User: How does a small helical binder grip a surface that mixes oily side chains with charges of both signs? My target is the type I-E CRISPR-associated protein Cas6/Cse3/CasE from Bifidobacterium.

Target sequence: MPLFTRVTLNPVNPDVRKVLRSPEAIHAVVNAATSGSSRPLWRLDGDRLYIVSDQLDTDRLEARLGKPIINTLDYQPFLDKLQNGETRRFALTATPVISKDGKRTPLRTPTGMHQWAERKLIQTGACLDALDILDVHATQFNRQGRKLTFHTVEYTGVLTVTDRDKLTHAMLAGIGHGKAYGLGLMLLF

Starting 67-residue minibinder: KKTEAEREFIKGQRELQDFLAWVAILKGQNLSEEQRERFDEEAREEAEQFARERAERIAALRADRER

Predicted complex (target, then binder):
């Protein structure tokens, strides 16, 4: 049963501030709270952390995040209501890359970033009706002493559902790379 | 690269989109009619606040460009 969790954080709490400073710290907190889950997704938006997972241990969240407000919803009813042919607004923070000779290269041009989103949506059971790029930035994190950098694009737009089972599977699995680091959680609304 | 007004606009847009996605999921829950009405009212109030803040941020962006 997929869960959609909203964690409202206290931004002046020192434990919260420490975790919010780095994607790797957030990743560690989310993994600890969702152990036994098959690859959780998360998205940080100011003082709110959203988590998509099969499981959630609220005690483990509270251990690292003080006393947050935690609201968990069953995601399945929303996913079950999606129908082929309907239109939805979407938001996606992702790292658009192209694979060439086994190497990932960021797509940095507006055309490349647009074409990536269009191809990715087709591959996941949707088609792109309208696209805006809300922001482009670099996301950095440390893994075992190495800095990893993602060219990060915040997409917003309108899509049409073409294969609802494929789309819902992709939404739960995450879209694109960097899922462990807060990328790839697509929202419909 | 980005101005402060642009950063605030982007932040507000993300906050609104994330909230609307949460509301969409909430509406799919098996809530009583009373609970649903309460959540719908809260969502309308927050969406109105976001719309006002967005209008203010757009006005600030226009002021910066005209300088």
């Amino acid at each position: 049963m997929p869960l959609f969790t909203r964690v409202t954080l206290n931004p002046v709490n020192p434990d919260v501030r420490k975790v919010l400073r780095s994607p790797e710290a957030i990743h560690a907190v989310v993994n600890a709270a969702t152990s036994g889950s098959s690859r959780p997704l998360w998205r940080l938006d100011g003082d709110r952390l959203y988590i998509v997972s099969d499981q959630l241990d609220t005690d483990r969240l509270e251990a690292r995040l003080g006393k947050p407000i935690i609201n968990t919803l069953d995601y399945q009813p929303f996913l079950d209501k999606l129908q082929n042919g309907e239109t939805r607004r979407f938001a996606l923070t992702a790292t658009p890359v192209i694979s060439k000779d086994g190497k990932r290269t960021p797509l940095r041009t507006p055309t490349g970033m647009h074409q990536w989103a269009e191809r990715k949506l087709i591959q996941t059971g949707a088609c792109l009706d309208a696209l805006d790029i809300l922001d482009v930035h670099a996301t950095q994190f440390n893994r075992q002493g190495r800095k990893l950098t993602f060219h990060t694009v915040e997409y917003t737009g309108v899509l049409t559902v073409t294969d609802r089972d494929k789309l819902t599977h992709a939404m739960l699995a995450g879209i694109g790379h960097g899922k462990a680091y807060g990328l790839g959680l697509m929202l419909l609304f | 690269k980005k101005t402060e007004a642009e950063r605030e606009f982007i932040k507000g847009q993300r906050e609104l989109q994330d909230f609307l996605a949460w509301v969409a999921i909430l509406k799919g829950q098996n809530l009583s009619e009373e609970q649903r009405e309460r959540f719908d009212e809260e969502a309308r109030e927050e969406a109105e606040q976001f719309a006002r803040e967005r209008a203010e941020r757009i006005a600030a962006l226009r002021a910066d460009r005209e300088r």

Advisor: It has to cover the nonpolar groups while leaving the charges in water or near suitable partners. All structures and binding effects here are computed predictions, with no experimental measurements behind them.

The binder's first helix lies across target strands carrying nonpolar F4, L73, L134, L187 and F189, close to the target's charged R6, R43, D45 and E154. Its far end reaches a target helix bearing P77, F78 and K81.

User: Take each round against the current lead, beginning with that design. Is K27Y harmful or helpful?

Advisor: Neither, according to the prediction. Binder K27 only grazes target K81, and tyrosine does the same, so the ring seems to find little to cover. The starting design remains the lead.

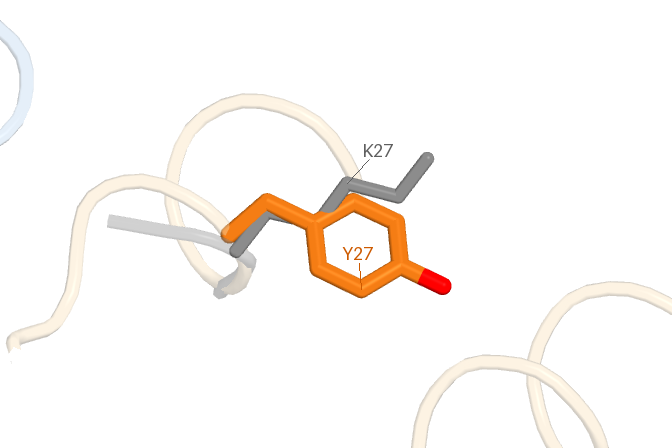
K27Y, with the old side chain gray and the new one orange; target residues are blue in close-ups, though none is near enough to appear here. Each close-up shows one of several predicted models, with close polar atoms joined by dashes; only those that persist from model to model count as bonds in the text.

User: Can I order G28E without worrying about losing binding?

Advisor: Yes, binding is predicted to improve. Glycine, lacking a side chain, scarcely reaches target P77 and K81. Glutamate rests against target P77, F78 and K81 and forms a salt bridge with the lysine. Elsewhere, binder R14 gains a hydrogen bond to target T93, while binder Q17 loses contact with target A91. Covering the target helix plausibly helps, though this swap cannot separate packing from charge. G28E is carried forward.

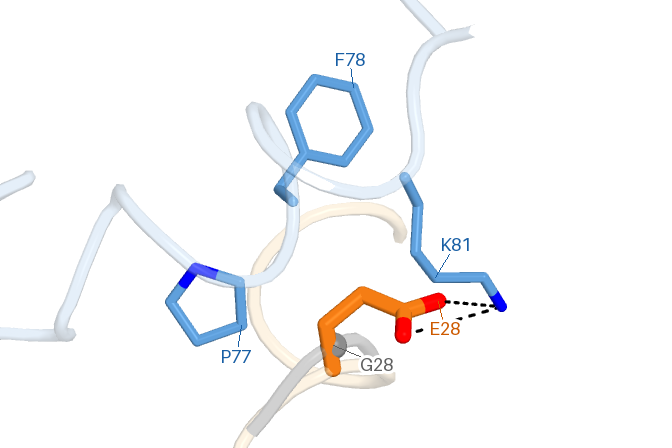
G28E beside target P77, F78 and K81.

User: Briefly: Q17L/L20V and binding?

Advisor: No appreciable effect is predicted. Leucine at 17 trades a hydrogen bond to target T156 for packing against it. Both new side chains still meet target F189, and binder A24 now joins them. The aromatic ring stays covered, which may explain the tie. The current lead keeps Q17 and L20.

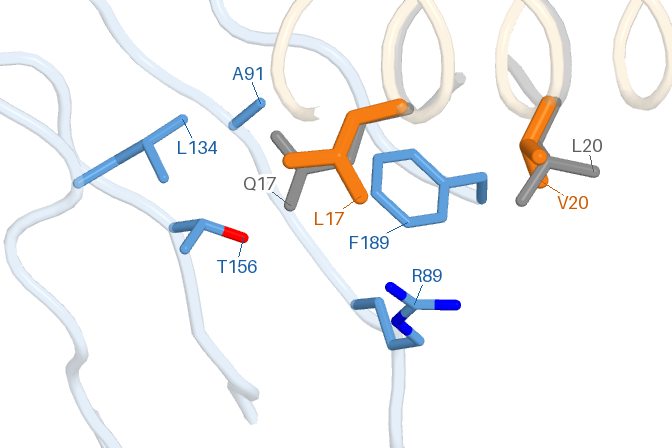
Q17L/L20V with target R89, A91, L134, T156 and F189.

User: Is F19Y/E28Q harmful or helpful?

Advisor: Apparently neither, as modelled. Either ring at 19 only brushes target R6 and Y50. Glutamine at 28 still lies against target P77, F78 and K81 but gives up the salt bridge, and binder E46 loses its bridge to target R6. This suggests that coverage matters more than charge at 28, although the second swap clouds the comparison. Neither is kept.

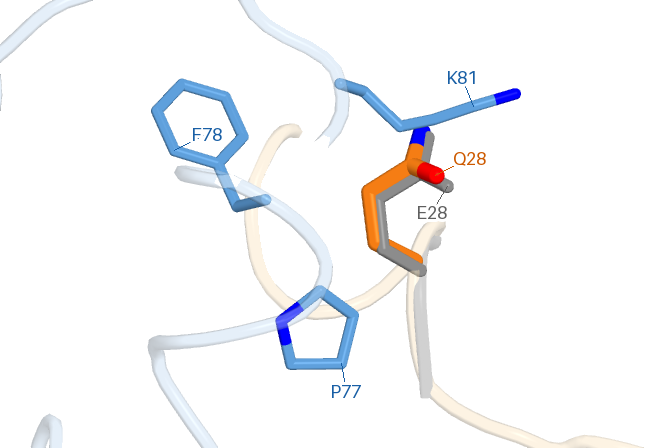
The E28Q swap with target P77, F78 and K81.

User: Can I order Q29N without risking binding?

Advisor: Yes, binding is expected to hold steady. In this binder loop, glutamine touches target L73 and hydrogen bonds to the backbone of target D74. The shorter asparagine does both and also rests against that aspartate, so either amide seems to reach. The current lead keeps Q29.

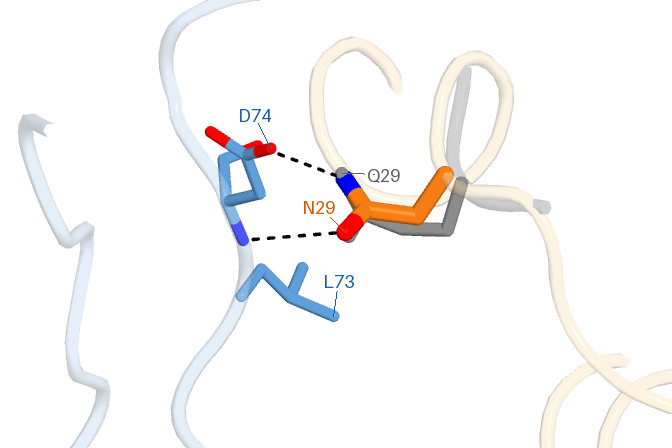
Q29N next to target L73 and D74.

User: Briefly: A21Y and binding?

Advisor: The prediction is that it impairs binding. Binder A21 sits against target L187 and F189. Tyrosine keeps those neighbours and adds target F4, but farther along the helix, binder R14 loses its hydrogen bonds to target T93 and the L44 backbone, along with its packing against target E154. A bulky ring probably needs more room than this spot offers and shifts the helix. Alanine stays.

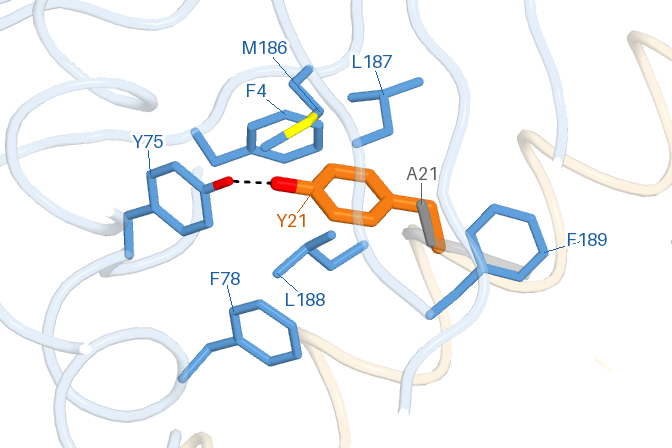
A21Y among target residues including F4, F78, L187 and F189.

User: Is D18A harmful or helpful?

Advisor: Helpful, the prediction suggests. Binder D18 presses against target R43, D45, Y50 and L187, forming a salt bridge with the arginine but sitting near the negative charge of target D45. Alanine retains just the contact with target Y50. Binder R14 now touches target D45 and makes a backbone hydrogen bond with target R43, while binder E15 no longer brings its charge close to target D45. Relieving that crowd of acids likely outweighs the lost bridge. D18A joins the current lead.

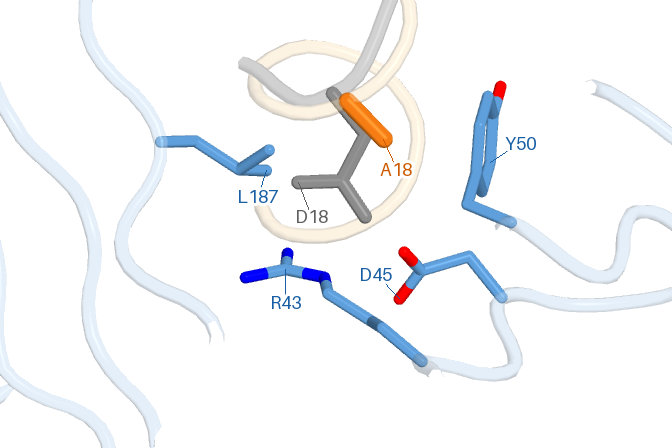
D18A with target R43, D45, Y50 and L187.

User: Can I order K2L without worrying about weaker binding?

Advisor: Yes, predicted binding stays about level. Binder K2 lies against target D135 and forms a salt bridge with it, whereas leucine hardly reaches it. An ion pair at a chain end may be worth little because water competes for both charges. The current lead retains K2.

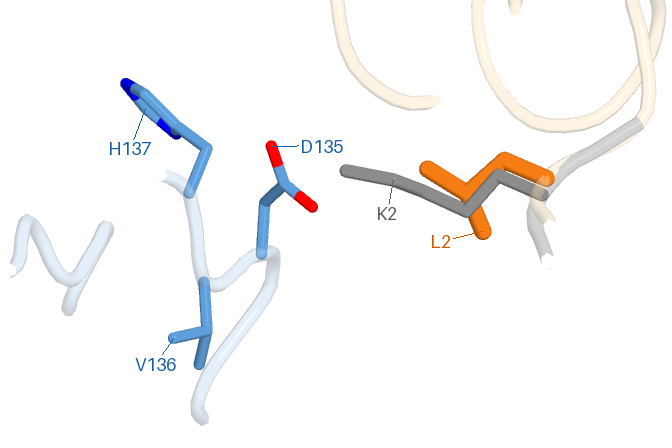
K2L near target D135, V136 and H137.

User: Briefly: Q13E and binding?

Advisor: It improves predicted binding. Glutamine and glutamate both lean on target L134, and the new charge makes no salt bridge, so the local contacts do not explain the gain. Elsewhere, binder F9 reaches target L134 and binder Q17 hydrogen bonds to target R43, while binder E46 loses its bridge to target R6. Q13E is carried forward.

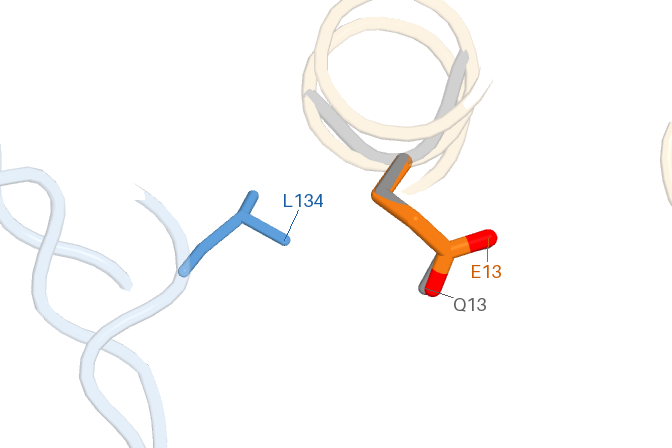
Q13E beside target L134.

User: Is L26G/L31F harmful or helpful?

Advisor: Apparently helpful, as computed. Glycine at 26 gives up most of leucine's contact with target L73. Meanwhile binder loop position 31, which had no consistent target contact, places its new phenyl ring against that same target leucine. Binder E46 also regains its bridge to target R6. The ring may cover this oily spot better, perhaps using room left by glycine, but neither swap can be credited alone. Both enter the current lead.

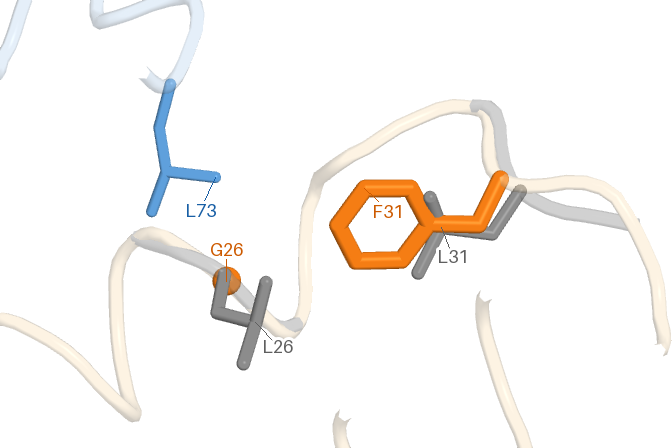
L26G/L31F around target L73.

User: Can I order W22E without worrying about losing binding?

Advisor: No, predicted binding drops sharply. Binder W22 spreads across target F4, R6, N71 and L73. With glutamate, the binder cannot be placed reliably on the target, so its new contacts are unknown. A small charged group probably cannot replace the broad indole surface over this partly oily patch, even with an arginine nearby. W22 stays.

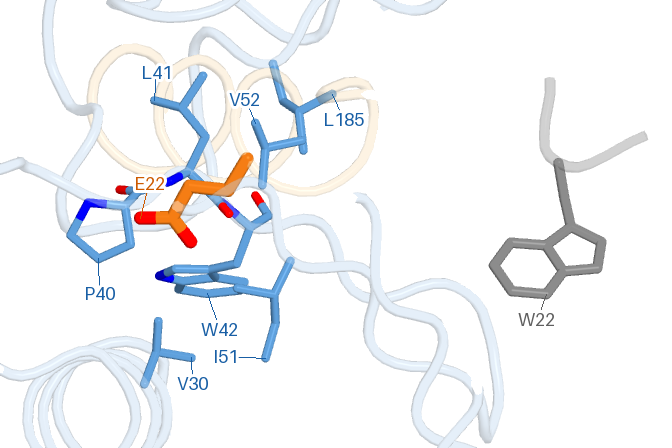
W22E, with the variant laid onto the earlier design's pose and target V30, P40, L41, W42, I51, V52 and L185 drawn.

User: Briefly: A21G and binding?

Advisor: Essentially no effect is predicted. Alanine's methyl meets target L187 and F189, while glycine only skims target L188 and F189. Binder A24 picks up contact with target F189 and binder A18 with target D45, which may compensate. Together with the tyrosine result, this suggests that position 21 tolerates a gap better than extra bulk. The current lead keeps alanine.

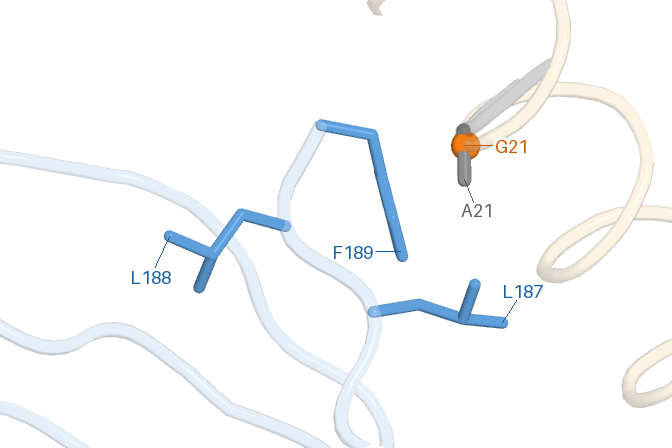
A21G with target L187, L188 and F189.

User: Is Q17E harmful or helpful?

Advisor: Neither, going by the prediction. Glutamate turns the hydrogen bond with target R43 into a salt bridge, adds a hydrogen bond to target T156 and stays against target A91 and F189. The cost of stripping water from a charge beside those nonpolar groups may cancel the benefit. Q17 stays.

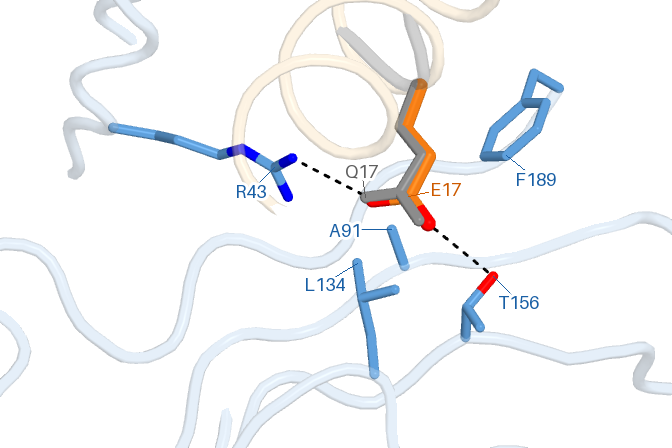
Q17E with target R43, A91, L134, T156 and F189.

User: Can I order E15K/E46L without sacrificing binding?

Advisor: Yes, binding is predicted to hold. Lysine at 15 touches target D45, as glutamate does, without forming a salt bridge. On the binder's second helix, leucine at 46 loses glutamate's bridges to target R6 and R48 and makes only glancing contact. Binder E42 pairs with target R6 instead, possibly cushioning the loss. The two swaps could also offset each other, and neither is kept.

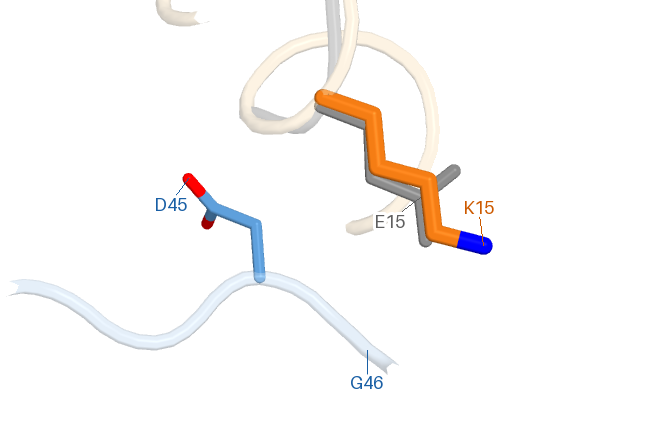
The E15K swap near target D45 and G46.

User: Briefly: E28I and binding?

Advisor: No real effect is expected. Isoleucine cannot make glutamate's salt bridge to target K81, yet it covers the same target trio of P77, F78 and K81. As with glutamine, occupying the patch appears to be enough. The current lead keeps E28.

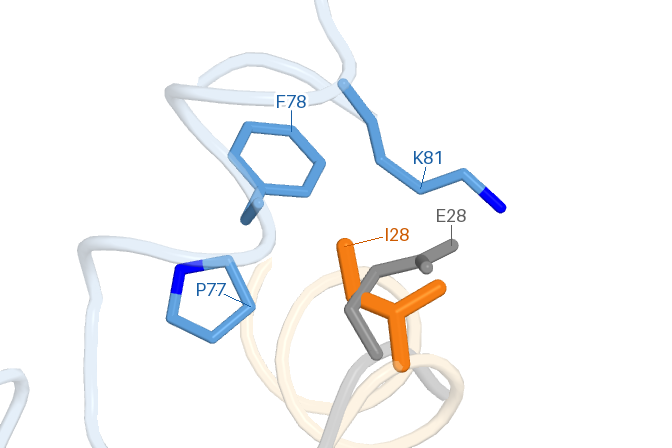
E28I against target P77, F78 and K81.

User: Is E28D harmful or helpful?

Advisor: Neither, the prediction suggests. Aspartate is shorter by a methylene but preserves both the packing against target P77, F78 and K81 and the bridge to the lysine. The patch seems to allow some variation in reach. E28 stays.

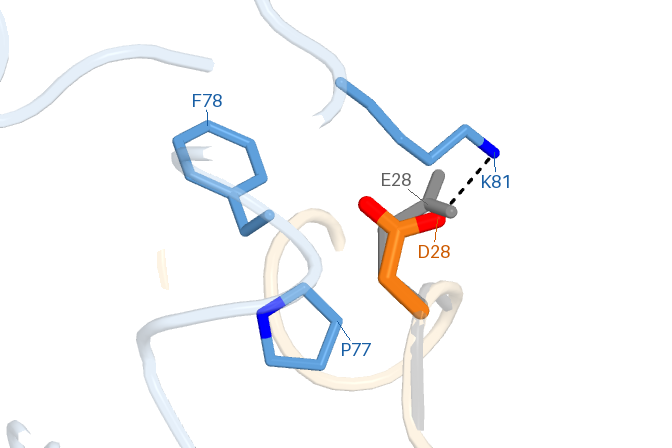
E28D alongside target P77, F78 and K81.

User: Can I order R14M without worrying about losing binding?

Advisor: Yes, computed binding is about the same. Binder R14 forms salt bridges with target D45 and E154 and hydrogen bonds with target R43, L44 and T93. Methionine keeps only the packing against target E154. It also removes a positive charge from beside target R43, which might offset some of the loss, but the contacts do not fully explain the tie. The current lead keeps R14.

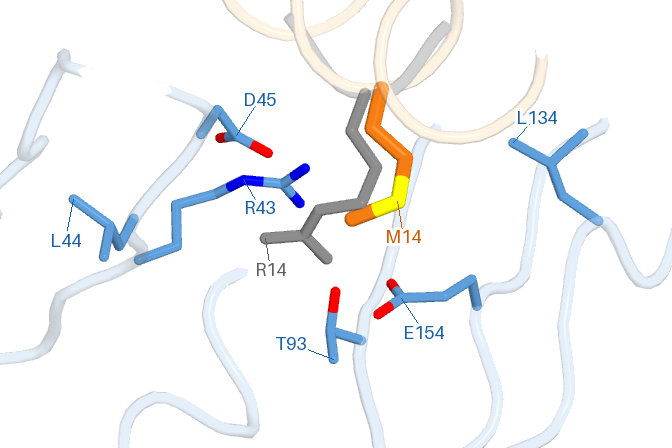
R14M with target R43, L44, D45, T93, L134 and E154.

User: Which design comes out best overall?

Advisor: The one carrying Q13E/D18A/L26G/G28E/L31F. Its predicted binding is far better than the starting design's, and its interface is modelled with confidence.

Final sequence: KKTEAEREFIKGERELQAFLAWVAIGKEQNFSEEQRERFDEEAREEAEQFARERAERIAALRADRER

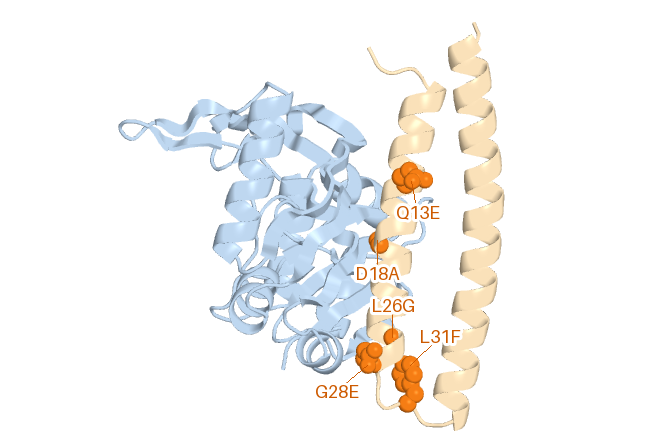
The whole final complex, with the target pale blue, the binder pale orange and the side chains that differ from the start as orange spheres.

User: So what does this target want from a binder?

Advisor: The predictions favor a nonpolar helix face built around binder W22, whose broad ring covers target F4, R6, N71 and L73. Next to it, they favor a small residue at binder 21, alanine or glycine, over target L187 and F189. Binder I10, A24 and I25 also supply packing, although no swap tests them.

Toward the end of that helix, they favor a side chain at binder 28 that reaches target P77, F78 and K81, whether acidic, amide or aliphatic. They also favor binder G26 and F31 as a pair around target L73. Earlier in the helix, alanine is preferred to aspartate at binder 18, and glutamate to glutamine at binder 13, the latter for unclear reasons.

Binder positions 2, 14, 17, 27 and 29 tolerate the swaps tried, and individual salt bridges often appear dispensable. What the predictions advise against is a bulky ring at binder 21, an acid at binder 18 beside target D45 and, above all, trading binder W22 for a small charged side chain.